The target is an HTH marR-type domain-containing protein from Fodinibius, possibly just one domain of it: MPILYSKGNISMNLHQKLYCETTGCRMAYVVKEIIRSLKKRFVEEDIDLTVEQFFILNILDNEDGLILQELAEIVDRDKSAVLRHIDGLEENHFVTRVQDESDKRQKILLITKPGMKTLEKARAVDQQLDKEINAEVENIETKEFEDALAKMYQFLSNQ

The starting design is an 85-residue minibinder: DEPFEDDESAIAALLGLLRDQFSARTLRKLYIRFRRGDSRKQRRLIRRLLRLAEEDLNNSSFSEETKEIRRAAIEAIRKYLEENQ

The target's site includes an acidic stretch from L60 to E70, strands bearing the largely nonpolar T96, V98, I108, L110 and I111, a loop with D100 and E101, and a helix with K113 and M116. The starting binder cannot be placed on the target with confidence. Every structure and outcome here comes from computational prediction of the interface, with nothing measured.

Does T26V, in the binder's second helix, reduce binding?

Result: Yes, predicted binding falls. Valine swaps a hydroxyl for a methyl, but neither version docks reliably, so contacts cannot say why. The start remains the running best.

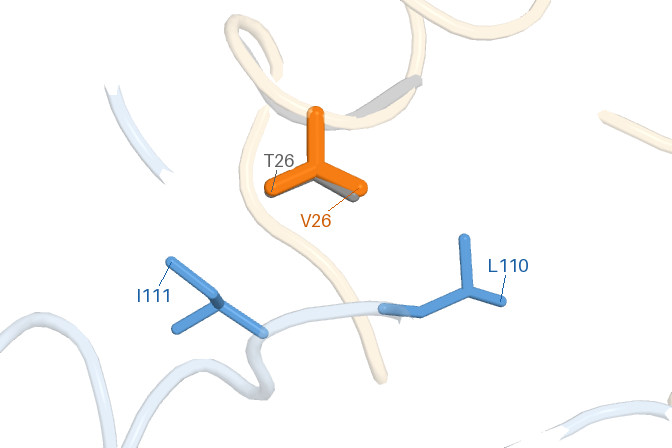
T26V near target L110 and I111, with the old side chain gray, the new one orange and target residues blue. Throughout, dashed lines are the polar contacts of just the one model drawn; the text goes by what most predictions agree on, which may be fewer bonds.

Can you tell whether F22L/R25K, in a loop and the second helix, damages the interface?

Result: Yes, predicted binding suffers. An aromatic ring goes and a positive side chain shortens, but with the placement still uncertain, neither can be blamed.

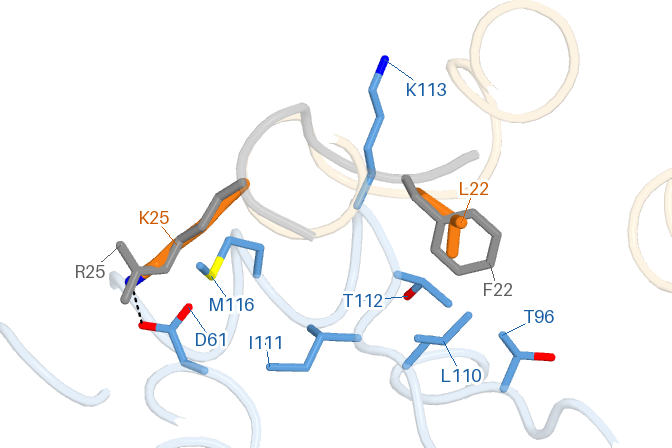
F22L/R25K with target D61, T96, L110 to K113 and M116.

Does K29R, also in the second helix, make the binder bind better?

Result: No, it is predicted to bind worse. The charge is preserved, and there is no trustworthy pose to explain the drop.

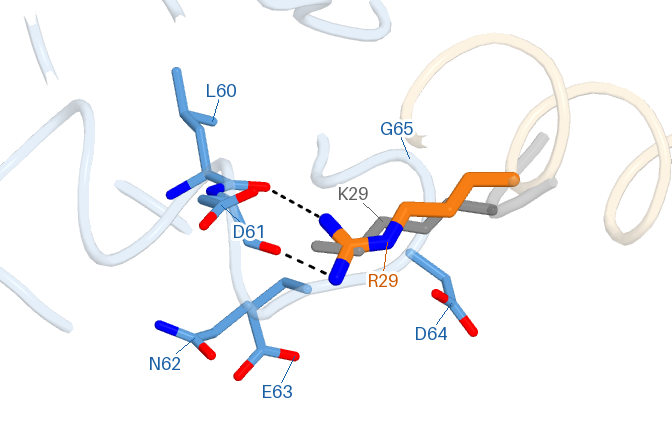
K29R with target L60 to G65.

Does T26F/I32H, in the same helix, weaken binding?

Result: Yes, modelled binding weakens. Both edits introduce rings, and the docking stays unresolved. We still keep the start.

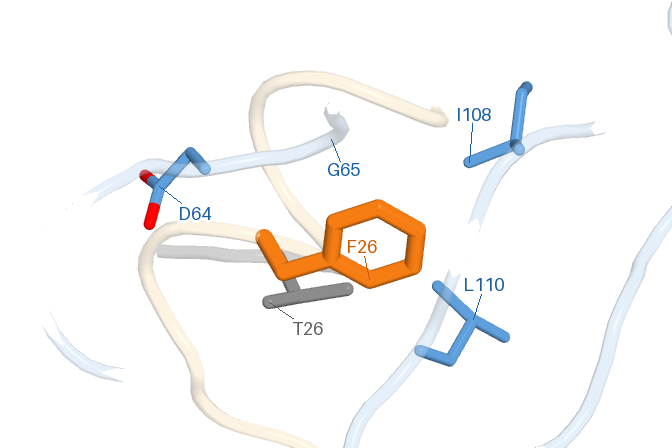
T26F with target D64, G65, I108 and L110, the old binder laid onto the new pose.

Would R25K/I32R harm the interface?

Result: No, predicted binding benefits, and a credible pose appears. Binder K25 rests against target D61 in a salt bridge, and binder R32 pairs with target D64. Positive side chains plausibly suit this acidic stretch, though the edits share the credit. This becomes the running best.

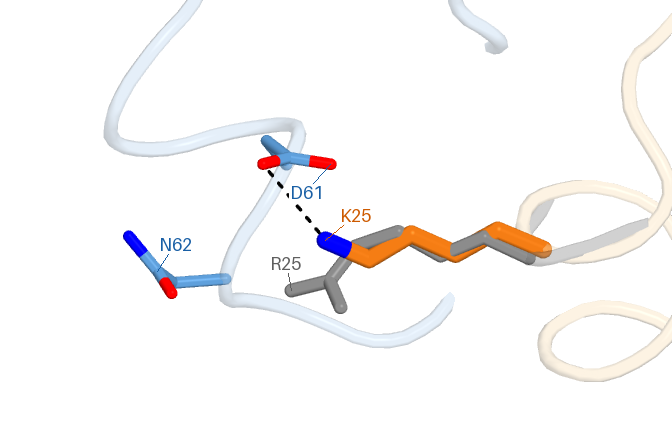
R25K with target D61 and N62.

Does F22Q/R48I, in the loop and the third helix, improve binding?

Result: No, predicted binding is far worse, and the pose is no longer reliable. Binder F22 had nestled against target T96, L110, I111 and T112, a surface that polar glutamine probably suits poorly. Binder R48 had lain along target V98, Q99, D100 and I108, pairing with D100. The two effects cannot be separated, and we keep neither edit.

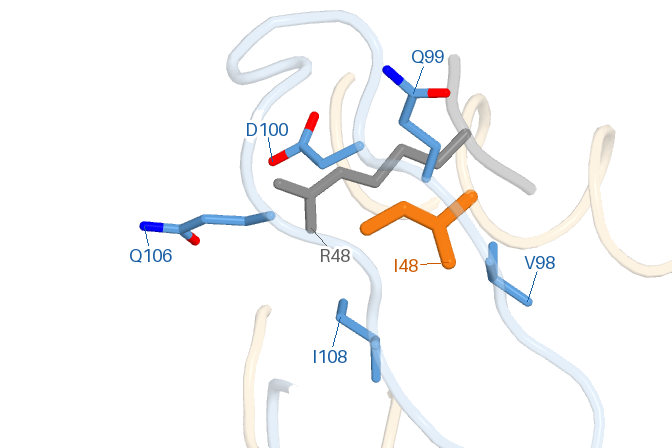
R48I with target V98, Q99, D100, Q106 and I108.

Does L30Y, in the second helix, reduce binding?

Result: Yes, the predicted loss is large. Binder L30 had pressed against target L110, while the tyrosine variant has no dependable placement. A larger ring with a polar tip may not fit this nonpolar spot.

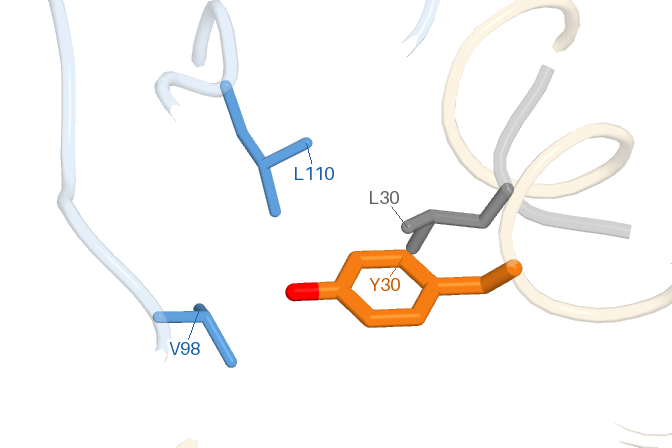
L30Y with target V98 and L110.

Can you tell whether R33Q, a turn further along, damages the interface?

Result: Yes, modelled binding suffers badly, and the docking becomes uncertain. Binder R33 had hydrogen-bonded to the backbone of target G65 and leaned on G65 and I108. Shorter, neutral glutamine probably cannot do both jobs.

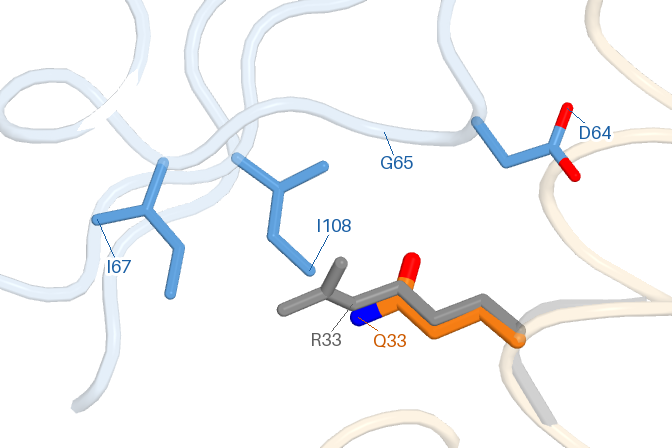
R33Q with target D64, G65, I67 and I108, the variant laid onto the earlier pose.

Does R32H make the binder bind better?

Result: No, predicted binding stays about the same. The salt bridge to target D64 dwindles to a glancing touch, and binder R48 slips off target I108. That bridge seems dispensable here, though the running best keeps R32.

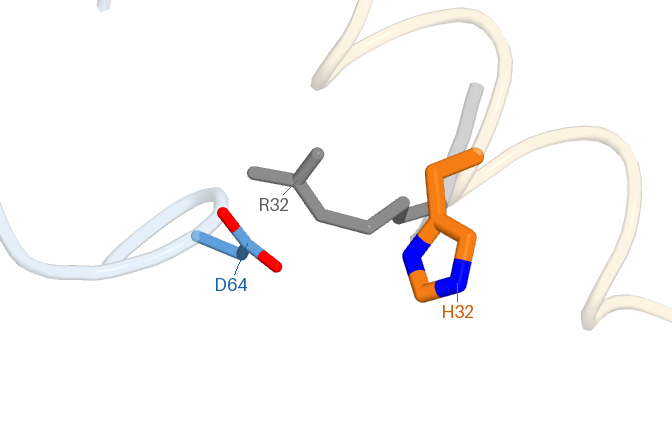
R32H with target D64.

Does L45I/L49N, in the third helix, weaken binding?

Result: Yes, predicted binding drops steeply, leaving no convincing pose. Binder L45 had only grazed target I108, while L49 sat against target V98. Polar asparagine may be a poor partner for valine, but branched isoleucine could also disturb the helix.

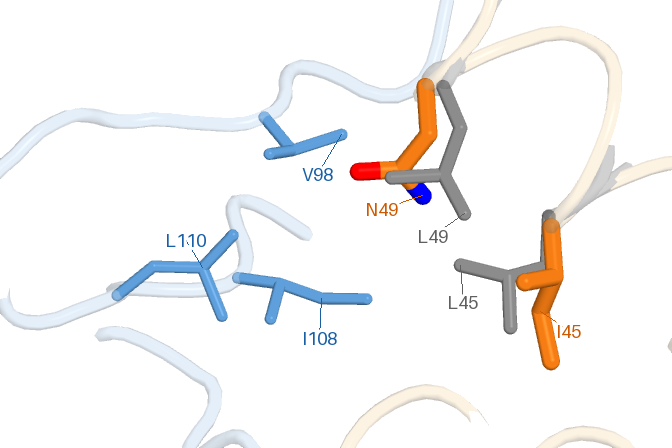
L45I/L49N with target V98, I108 and L110, the variant laid onto the earlier pose.

Would R48G/N59R, both in the third helix, harm the interface?

Result: No, predicted binding benefits greatly. Binder G48 only brushes target V98 and Q99, giving up arginine's packing and its salt bridge to D100, and binder R51 loses target E101. Position 59 has no lasting target contact before or after. However, binder L30 and L45 now settle against target I108, and binder R33 gains a salt bridge to target E70. Removing bulk may let the helices seat better, although neither edit is tested alone. Both enter the running best.

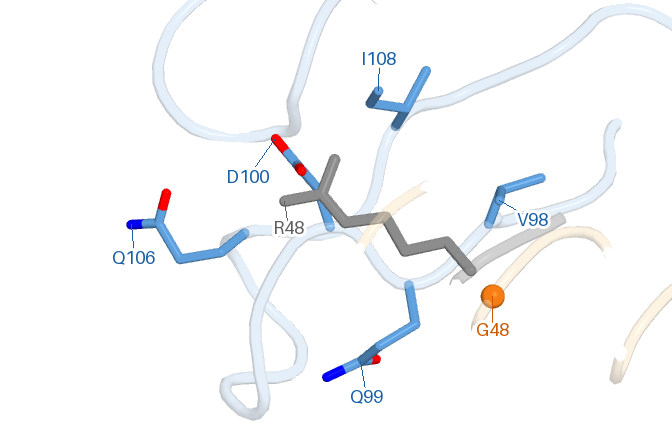
R48G with target V98, Q99, D100, Q106 and I108.

Does E68A, in the fourth helix, improve binding?

Result: No, computed binding is about level. Neither side chain steadily engages the target, which probably explains why the lost charge matters little. E68 stays.

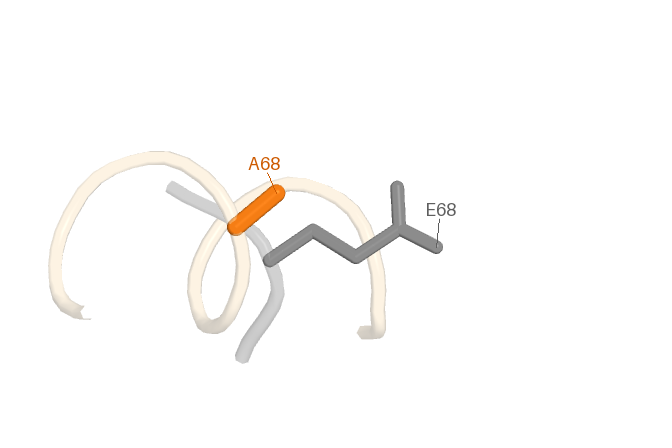
E68A, with no target residue close enough to draw.

Does K29R/R44H, in the second and third helices, reduce binding?

Result: Yes, predicted binding declines. Binder K29 already bonded to the backbone and side chain of target D61 and touched D64. Arginine adds contact with N62, a hydrogen bond to the E63 backbone and a salt bridge to D64. At binder position 44, histidine rests on target E101 and S102, losing arginine's packing on D100 and salt bridge to E101.

Elsewhere, binder K25 gains a hydrogen bond to D61 and R51 regains E101, but L30 leaves I108, R32 stops packing on D64, and R33 loses E70. Those losses may outweigh the new bonds, and neither edit is kept.

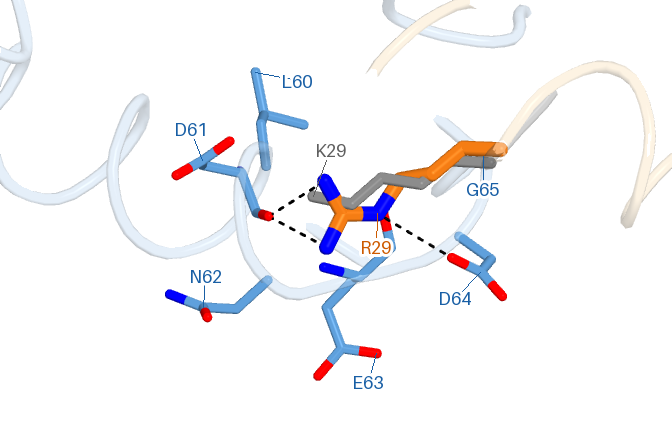
K29R with target L60 to G65.

Can you tell whether R19S/S63P, in the first helix and a loop, damages the interface?

Result: No, predicted binding holds. Binder position 19 hydrogen-bonds to target K113 through its backbone, which serine does too, and position 63 stays clear of the interface. The running best is unchanged.

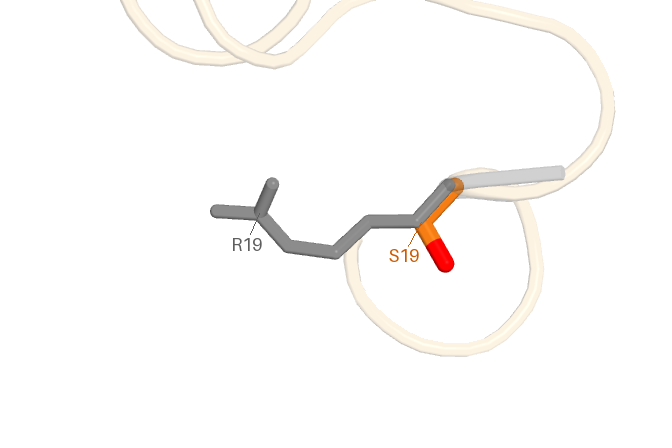
R19S, with no target residue close enough to draw.

Does S23T, in the loop after the first helix, make the binder bind better?

Result: Yes, predicted binding goes up. Serine only skimmed target K113 and M116, whereas threonine sits against M116. Its extra methyl probably gives methionine a nonpolar surface to meet. We carry T23 forward.

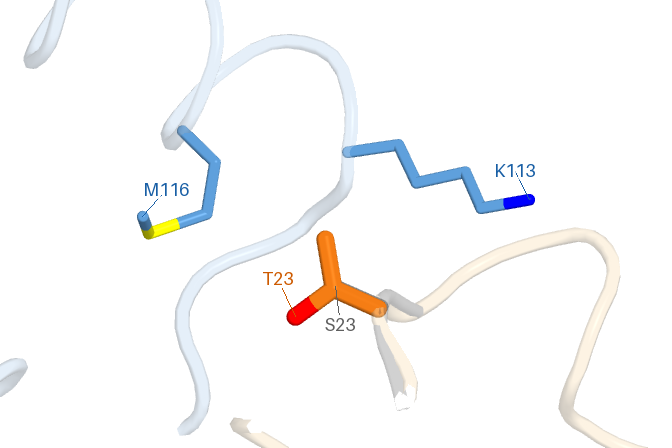
S23T with target K113 and M116.

Does L50A/A76G, in the third and fourth helices, weaken binding?

Result: No, modelled binding holds. Both side chains shrink, but neither position has a stable target contact in either form. We keep L50 and A76.

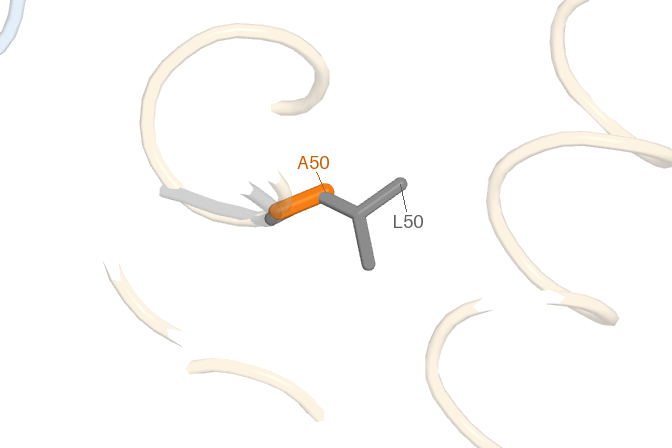
L50A, with no target residue close enough to draw.

Would T26V/R44G harm the interface?

Result: No, binding is expected to hold. Binder V26 meets target L110 as threonine did. G44 gives up packing on target D100 and E101 and the salt bridge to E101, but forms a backbone-to-backbone hydrogen bond with E101. Binder R33 picks up target I108 and R47 picks up E101, while L30 and L45 lose I108. These trades may roughly cancel, and neither edit is kept.

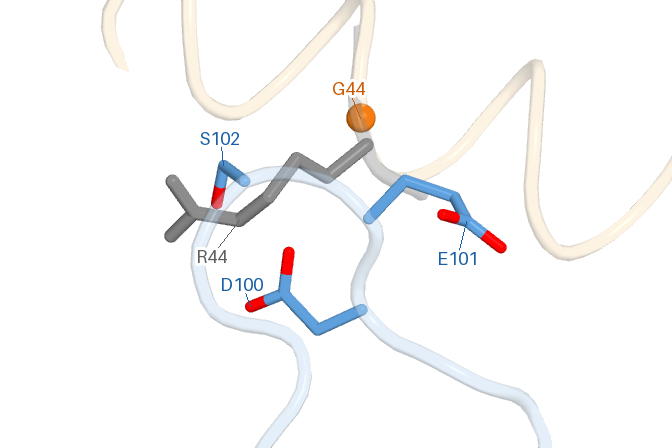
R44G with target D100, E101 and S102.

The best design overall carries S23T/R25K/I32R/R48G/N59R and has a confidently modelled interface, with predicted binding far better than the start: DEPFEDDESAIAALLGLLRDQFTAKTLRKLYRRFRRGDSRKQRRLIRGLLRLAEEDLNRSSFSEETKEIRRAAIEAIRKYLEENQ

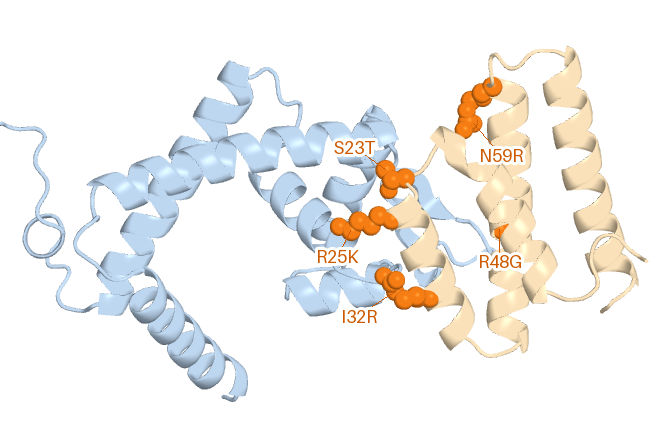
The final complex, with the target pale blue, the binder pale orange and side chains that differ from the start as orange spheres.

So what does this target want? The predictions favor nonpolar packing on its strands: binder F22 against T96 and L110 to T112, L30 against I108 and L110, L45 against I108, L49 against V98, and L52 against T96. Threonine suits binder position 23 beside target M116, and threonine or valine can meet L110 from position 26. Binder positions 19 and 21 hold target K113 through their backbones.

Along the acidic stretch, the predictions favor positive side chains: binder K25 and K29 at target D61, R32 and R36 at D64, and especially R33 reaching the G65 backbone and E70. The salt bridges from binder R32 and R44 appear replaceable, and glycine at 48, tested only with R59, is favored over arginine.

The predictions argue against tyrosine at binder position 30 and glutamine at 33. They also discourage arginine at 29 and, from paired edits only, replacing F22 or the L45 and L49 pair. An added salt bridge appears to be no guarantee of stronger predicted binding when nonpolar packing is lost with it.